The target was a transcriptional regulatory protein from Gammaproteobacteria, or possibly one domain of it. Its site comprised a strand, the helices on either side and their connecting loops.

Target sequence: MTAPLTLLIVEDETPLAEMHAEYIRHIPGFSQILLAGNLAQARMMIERFKPGLILLDNYLPDGRGINLLHELVQAHYPGDVVFTTAASDMETVSEAVRCGVFDYLIKPIAYERLGQTLTRFRQRKHMLESIDSASQKQIDEMFNAYARGEPKDELPTGIDPLTLNACENCLKSLVCNIRQKRWRRH

Starting binder, a 67-residue minibinder: DEFDSFDEVIDKAEEELEENKDEEEAEIEPSYPAKVDGKKHIVSAQKKYDPENDYPYIIIKIEEVKQ

Co-folded model of the target and the binder:
């Protein structure tokens, strides 16, 4: 069982944010849910509560969520971001992917899809917390999980370019979240 | 009265939740006004117990009151 998590929802439509919170309340492991209707509130809640996961909408009354994402990356914030946006904003989606977001969701959000994201997040959080100290075997096992879509006739050693092509989004997200300091890759 | 910082009003709401932590059958939702940077807000906290989960869950919300 992983430690309880704090989740921040940044969404200016209060009824929608409350609907997300109602769904998330039924998922084990998220013991505190924060609702912020704009970026200023989100920044305050991030500073005070240090949420492990942030559901971040791009269009907010006081600016764009992508700018907050850049701020978090520059500050080496250890929490993860799930970006939400309208289907027509592919440039913003590309930018969010380059920043290493955990996932992105196209509005309107299907709760089955959101549940899959949250389940994946909890599973990866549990895996990362089970590493008492980094060992080569544990690191290889994390990269092998990303490479499960490839044949298992070889075990990666360090960086594997073929594995990167096969599981690029998952690998970039995990590497960003684990290695937010020195050797983060884009 | 009305708070002038989010930190103070959130501290008050969390204090009220802690003071009532043993009331498992009742849902407690402290709510307080705050005026920060000239804008009015309602800050609320809610603690609920789901009998099918071992973890209580807490929702903290800041909502700007439109004028």
């Amino acid at each position: 069982m992983t430690a309880p998590l704090t989740l921040l929802i940044v969404e200016d439509e209060t009824p929608l944010a409350e609907m997300h919170a109602e769904y998330i309340r039924h998922i084990p492991g998220f013991s505190q849910i924060l609702l912020a209707g704009n970026l200023a509130q989100a920044r305050m809640m991030i500073e005070r509560f240090k949420p492990g996961l942030i559901l971040l909408d791009n269009y907010l009354p006081d600016g764009r969520g992508i700018n907050l994402l850049h701020e978090l990356v520059q500050a080496h914030y250890p929490g993860d971001v799930v970006f939400t946006t309208a289907a027509s904003d592919m440039e913003t989606v590309s930018e969010a992917v380059r920043c290493g977001v955990f996932d992105y969701l196209i509005k309107p959000i299907a709760y089955e899809r959101l549940g899959q994201t949250l389940t994946r997040f909890r599973q990866r959080k549990h895996m990362l917390e089970s590493i008492d100290s980094a060992s080569q075997k544990q690191i290889d096992e994390m990269f092998n999980a990303y490479a499960r879509g490839e044949p298992k006739d070889e075990l990666p050693t360090g960086i594997d370019p073929l594995t990167l092509n096969a599981c690029e989004n998952c690998l970039k997200s995990l590497v960003c979240n684990i290695r937010q300091k020195r050797w983060r890759r884009h | 009265d009305e708070f002038d910082s989010f930190d103070e009003v959130i501290d008050k709401a969390e204090e009220e939740l802690e003071e009532n932590k043993d009331e498992e059958e009742a849902e407690i939702e402290p709510s307080y006004p705050a005026k920060v940077d000239g804008k009015k807000h309602i800050v609320s906290a809610q603690k609920k117990y789901d009998p099918e989960n071992d973890y209580p869950y807490i929702i903290i919300k800041i909502e700007e009151v439109k004028q």

All structures and binding effects here were computed, and only experiments could confirm them. Mutations refer to the binder, and each mutant was built from and compared with the running best, initially the starting design.

The first mutant carried I58W and I62Q, and the predicted effect was negative. Both positions lay in the binder's third strand. Neither parent nor mutant adopted a reliable binding mode, so contacts could not explain the difference.

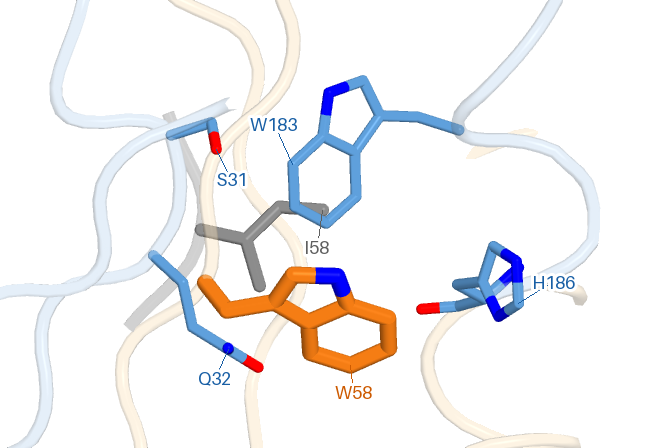
I58W near target Ser31 and Gln32, with the old binder overlaid on the new pose, the old side chain gray, the new one orange and target residues blue. Each close-up shows one of several predicted models, with close polar atoms joined by dashes; the text goes by what most predictions agree on, which may be fewer bonds.

K48H with E63P was predicted to be harmful. These mutations fell in the second and third strands, and the binder's placement remained uncertain. Proline lacks a backbone NH and often disrupts strands, although its role here was untested.

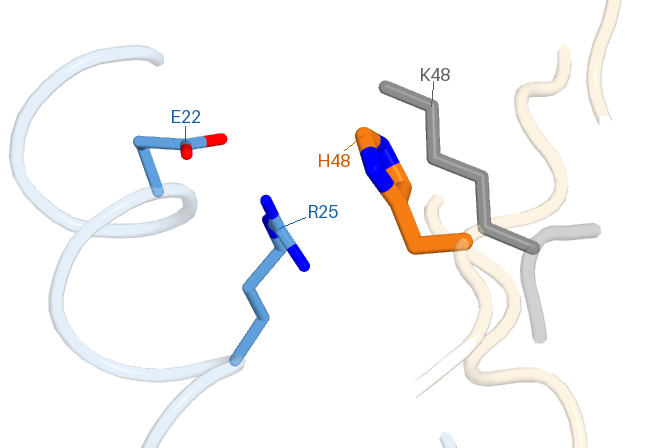
K48H near target Glu22 and Arg25.

D50Y with I58V gave a large predicted gain and became the running best. The binder now had a defined pose, with Tyr50, in a loop, lying against target Arg25. Val58 touched target Gln32 and made backbone hydrogen bonds with Ser31 and Ile33, pairing the binder's third strand with the target's. Valine suits strands and aromatic rings pack well on arginine, so either mutation could have contributed.

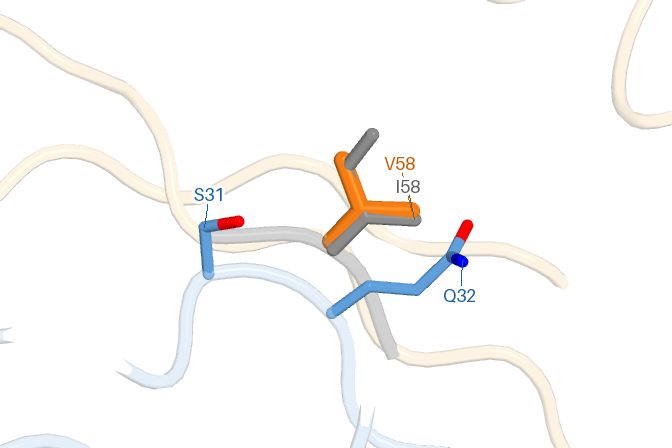
I58V beside target Ser31 and Gln32.

F6L with Y55F was predicted to destabilize the complex greatly, and the pose became uncertain again. Binder Phe6, in the first helix, had rested on target Gln41 and Met44, and the loop residue Tyr55 on target Pro4 and Ser31. The smaller leucine or the missing hydroxyl might have been responsible.

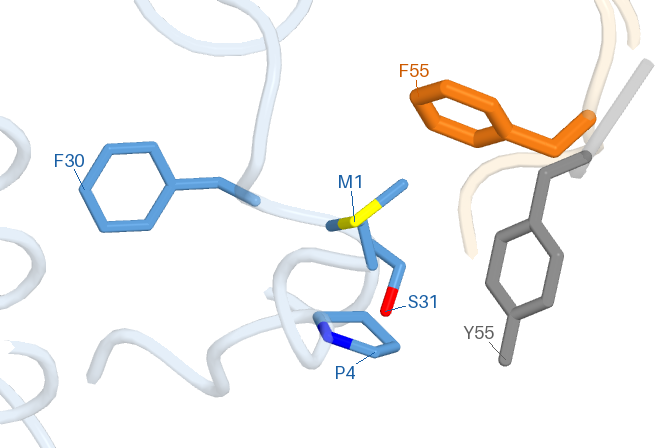
Y55F near target Pro4, Phe30 and Ser31.

With K48V and Y50F, the modelled interaction became much weaker. Binder Lys48 had made no consistent target contact, while Tyr50 had leaned on target Arg25. The mutant had no dependable pose from which to read a cause.

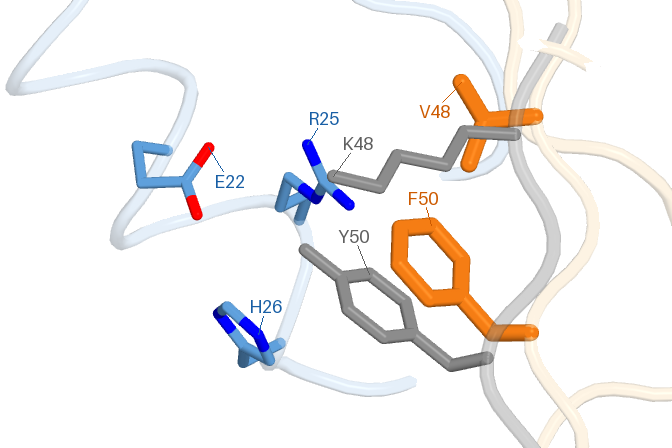
Y50F and K48V near target Glu22, Arg25 and His26.

Y57S with I60M, both in the third strand, was predicted to be helpful and was carried forward. Tyr57 had packed against target Arg25, whereas Ser57 hydrogen-bonded to it through both backbone and side chain, plausibly a better match for a polar partner. Met60 kept isoleucine's backbone bonds to target Ile33 and Leu35 and its contact with Phe49, but lost Leu34. Binder Ile59 also reached target Ala21.

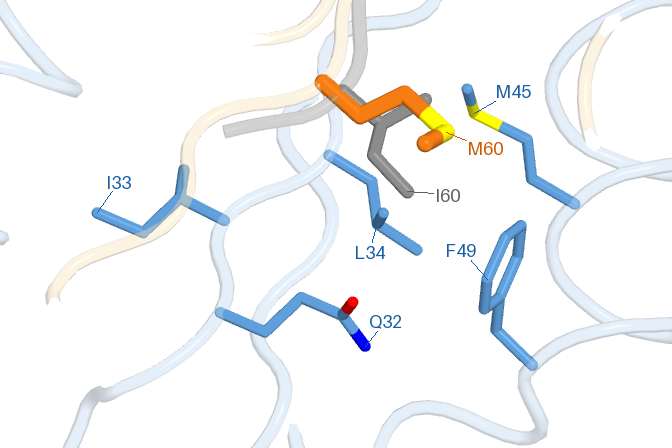
I60M among target Ile33, Leu34 and Phe49.

I10Y with Q46E produced a large predicted loss. In the binder's first helix, Ile10 had touched target Met44, Arg48 and Phe49, and tyrosine exchanged Met44 for Met45. In the second strand, Glu46 turned a hydrogen bond to target Arg25 into a salt bridge, while binder Lys61 lost touch with target Glu18. The ring may have been too bulky, but the contacts offered no clear explanation.

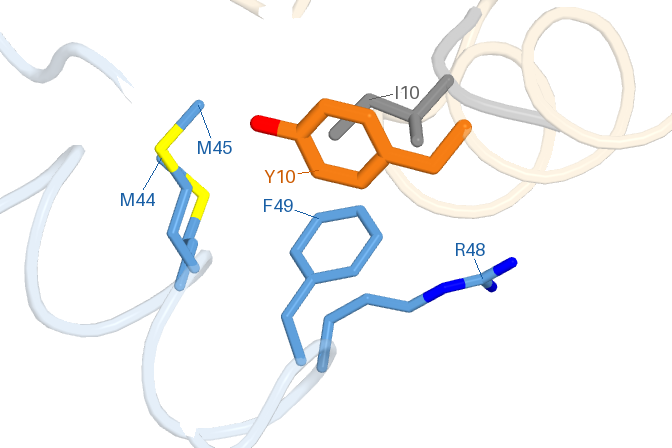
I10Y among target Met44, Met45, Arg48 and Phe49.

The predicted effect of K48Y, Y55R and M60I together was strongly negative. Tyr48 packed on target Arg25, replacing a lysine that had placed a like charge nearby, and Ile60 recovered target Leu34. However, Arg55 only grazed target Pro4, whereas tyrosine had bonded to the Gly29 backbone and touched Ser31. Binder Tyr50 gained contacts with target His26 and Pro28, but Gln46 and Ser57 lost their hydrogen bonds to Arg25.

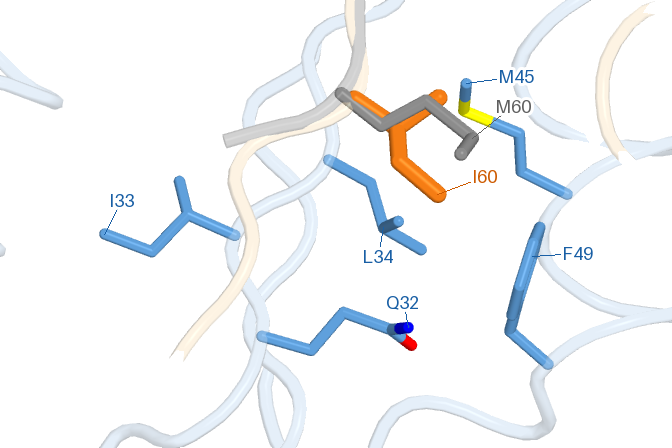
M60I beside target Leu34, Met45 and Phe49.

K48Y and M60I without Y55R gave a predicted loss, though a smaller one, so Arg55 had apparently added harm in that background. Tyr48 again lay on target Arg25 and Ile60 on Leu34, and binder Gln46 and Ser57 again lost their bonds to Arg25. Those bonds may have been worth more than relief from charge repulsion.

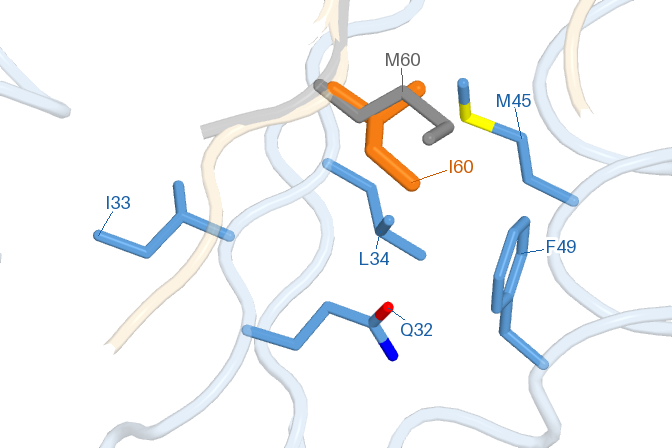
M60I with target Ile33, Leu34 and Phe49.

D7E with Y55H was predicted to destabilize the complex. His55 preserved tyrosine's contacts with target Gly29 and Ser31. In the first helix, however, Asp7 had formed a salt bridge with target Arg48, and Glu7 merely brushed Arg48 and Met44. The charge was unchanged, suggesting that side-chain length mattered to this bridge.

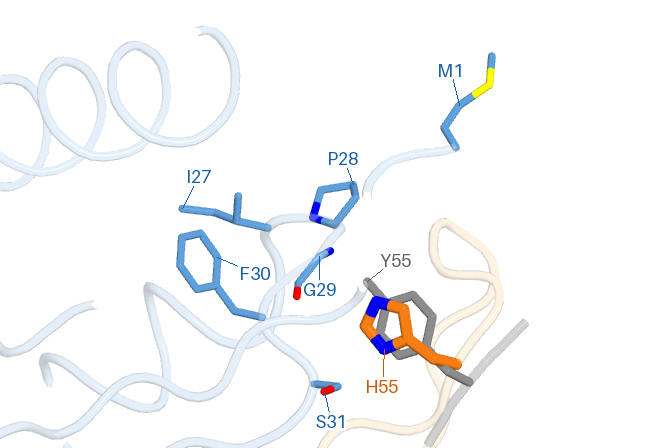
Y55H beside target Pro28, Gly29 and Ser31.

With Y50F and M60I, the modelled interaction grew stronger, making this mutant the running best. Tyr50 had by then been resting on target His26, and Phe50 covered both His26 and Arg25. Ile60 added target Leu34 to its Phe49 contact. Broader packing could account for the gain. Both mutations had appeared in losing mutants, which cast suspicion on the accompanying replacements of binder Lys48.

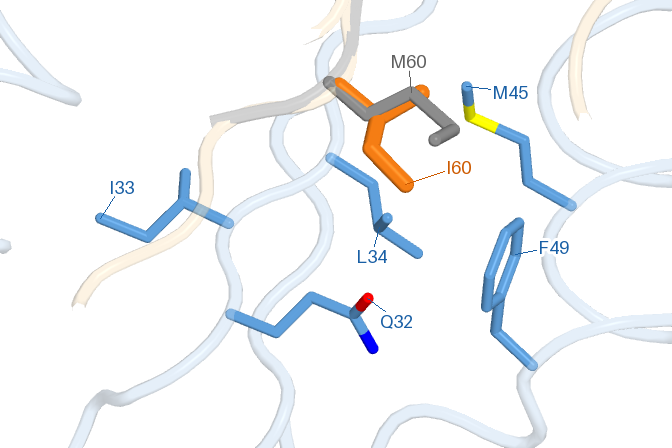
M60I next to target Gln32, Leu34 and Phe49.

The predicted effect of A13V, F50Y and Y55R was positive, and all three were kept. Val13, in the first helix, made no lasting target contact, like the alanine before it. Tyr50 retained target Arg25 and His26. Arg55 gave up the bond to target Gly29 but packed on Pro4 and Ser31. Binder Phe6 moved from target Gln41 toward Met45 and Arg48, and Val36 took over from Ile10 against Met44. No single mutation could be credited, and the value of Arg55 seemed to depend on its background.

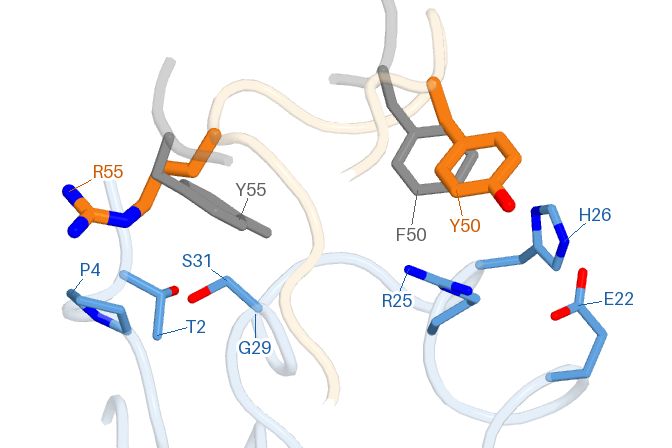
Y55R and F50Y near target Pro4, Arg25, His26 and Ser31.

H41N with N53E was predicted to be harmful. Asn41, in the second strand, hydrogen-bonded to target Gln41, which histidine had scarcely reached. But the loop residue Asn53 had bonded to the backbone of target Arg25, and Glu53 only skimmed Pro28. Binder Tyr50 and Arg55 also lost packing. Glutamate lacks asparagine's side-chain hydrogen-bond donor, so the loop may have lost an anchor.

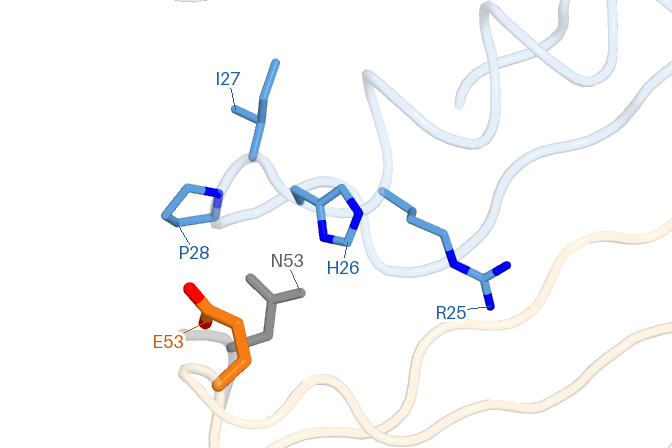
N53E near target Arg25, His26 and Pro28.

E24R with K48Y weakened the modelled interaction. Binder position 24, in a loop, had no persistent target contact with either side chain. Tyr48 packed on target Arg25, as lysine now did, without the like charge. Binder Phe6 slipped from target Met45 and Arg48 back to Gln41, and Ile10 replaced Val36 against Met44.

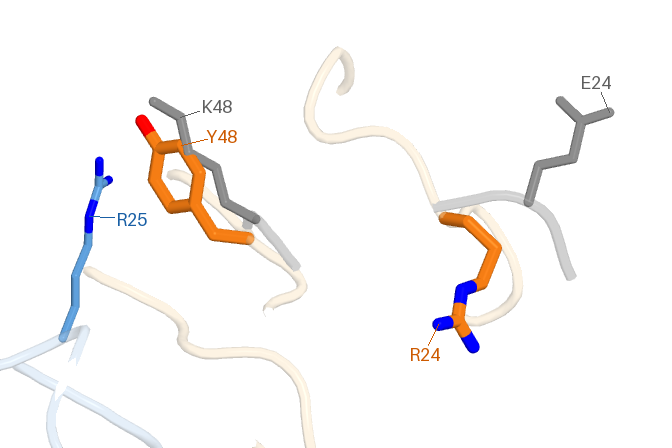
K48Y and E24R, with target Arg25.

E19K with K48Y likewise gave a predicted loss. Binder position 19 was another loop site without stable target contact, Tyr48 again lay on target Arg25, and the same rearrangement followed. This implicated the shared K48Y, although it was never tested alone and both mutants also replaced an acidic residue with a basic one.

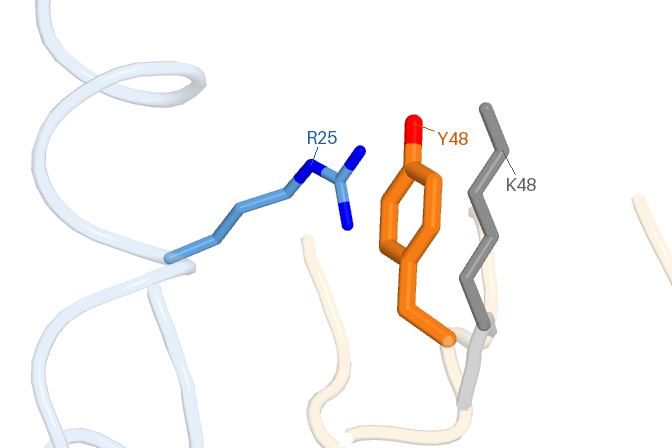
K48Y beside target Arg25.

I10V with I60E was predicted to be very harmful. Val10 kept isoleucine's contacts with target Arg48 and Phe49. Glu60 kept the backbone pairing but lost the packing on target Leu34 and Phe49, and binder Phe6 and Asp7 lost contacts with Arg48. A charge facing a hydrophobic patch was the likelier cause, since both isoleucine and methionine had packed there.

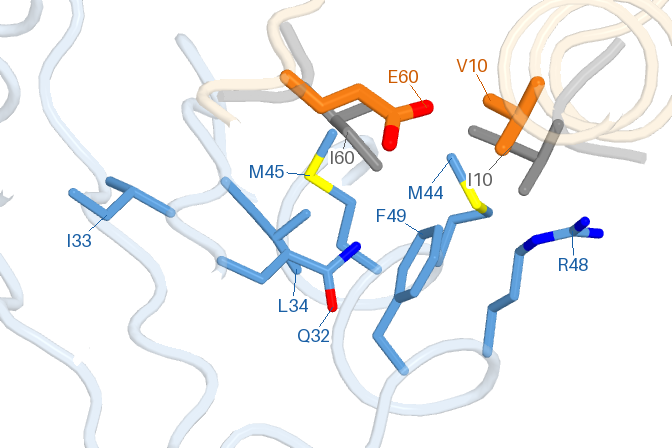
I60E and I10V among target Leu34, Arg48 and Phe49.

The best design overall came from the A13V, F50Y and Y55R mutant. It differed from the start by A13V, D50Y, Y55R, Y57S and I58V, and had a confidently modelled interface with far stronger predicted binding.

Final sequence: DEFDSFDEVIDKVEEELEENKDEEEAEIEPSYPAKVDGKKHIVSAQKKYYPENDRPSVIIKIEEVKQ

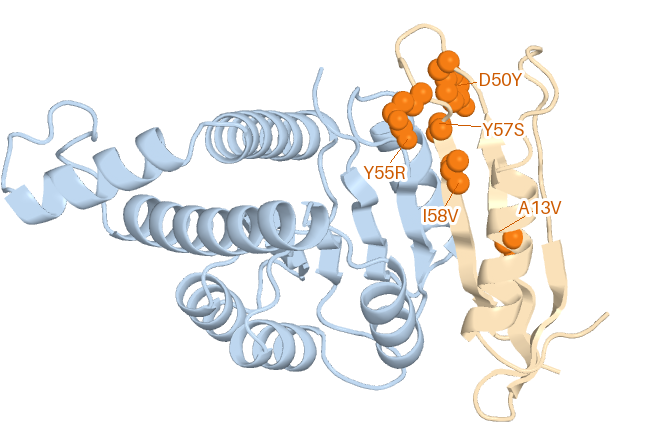
The final complex, with the target pale blue, the binder pale orange and side chains that differ from the start as orange spheres.

Overall, the predictions favored a binder strand whose backbone at Val58, Ile60 and Ile62 paired with target Ser31, Ile33 and Leu35, with a hydrophobic side chain at position 60 covering Leu34 and Phe49. Binder Phe6 and Ile10 supplied nonpolar packing on the helix bearing target Met44, Met45 and Phe49. Binder Asp7, Asp11 and Glu14 balanced the charge of target Arg48, while Lys61 paired with target Glu18. Around target Arg25 and His26, the models preferred an aromatic ring at binder position 50 and neutral hydrogen-bonding residues at 46, 53 and 57.

Changes to avoid, all inferred from combined mutations, included a charge at binder position 60, resizing Phe6, Asp7 or Ile10, and glutamate at 46 or 53. The predictions also favored keeping binder Lys48: despite its like charge beside target Arg25, every mutant that replaced it fared worse.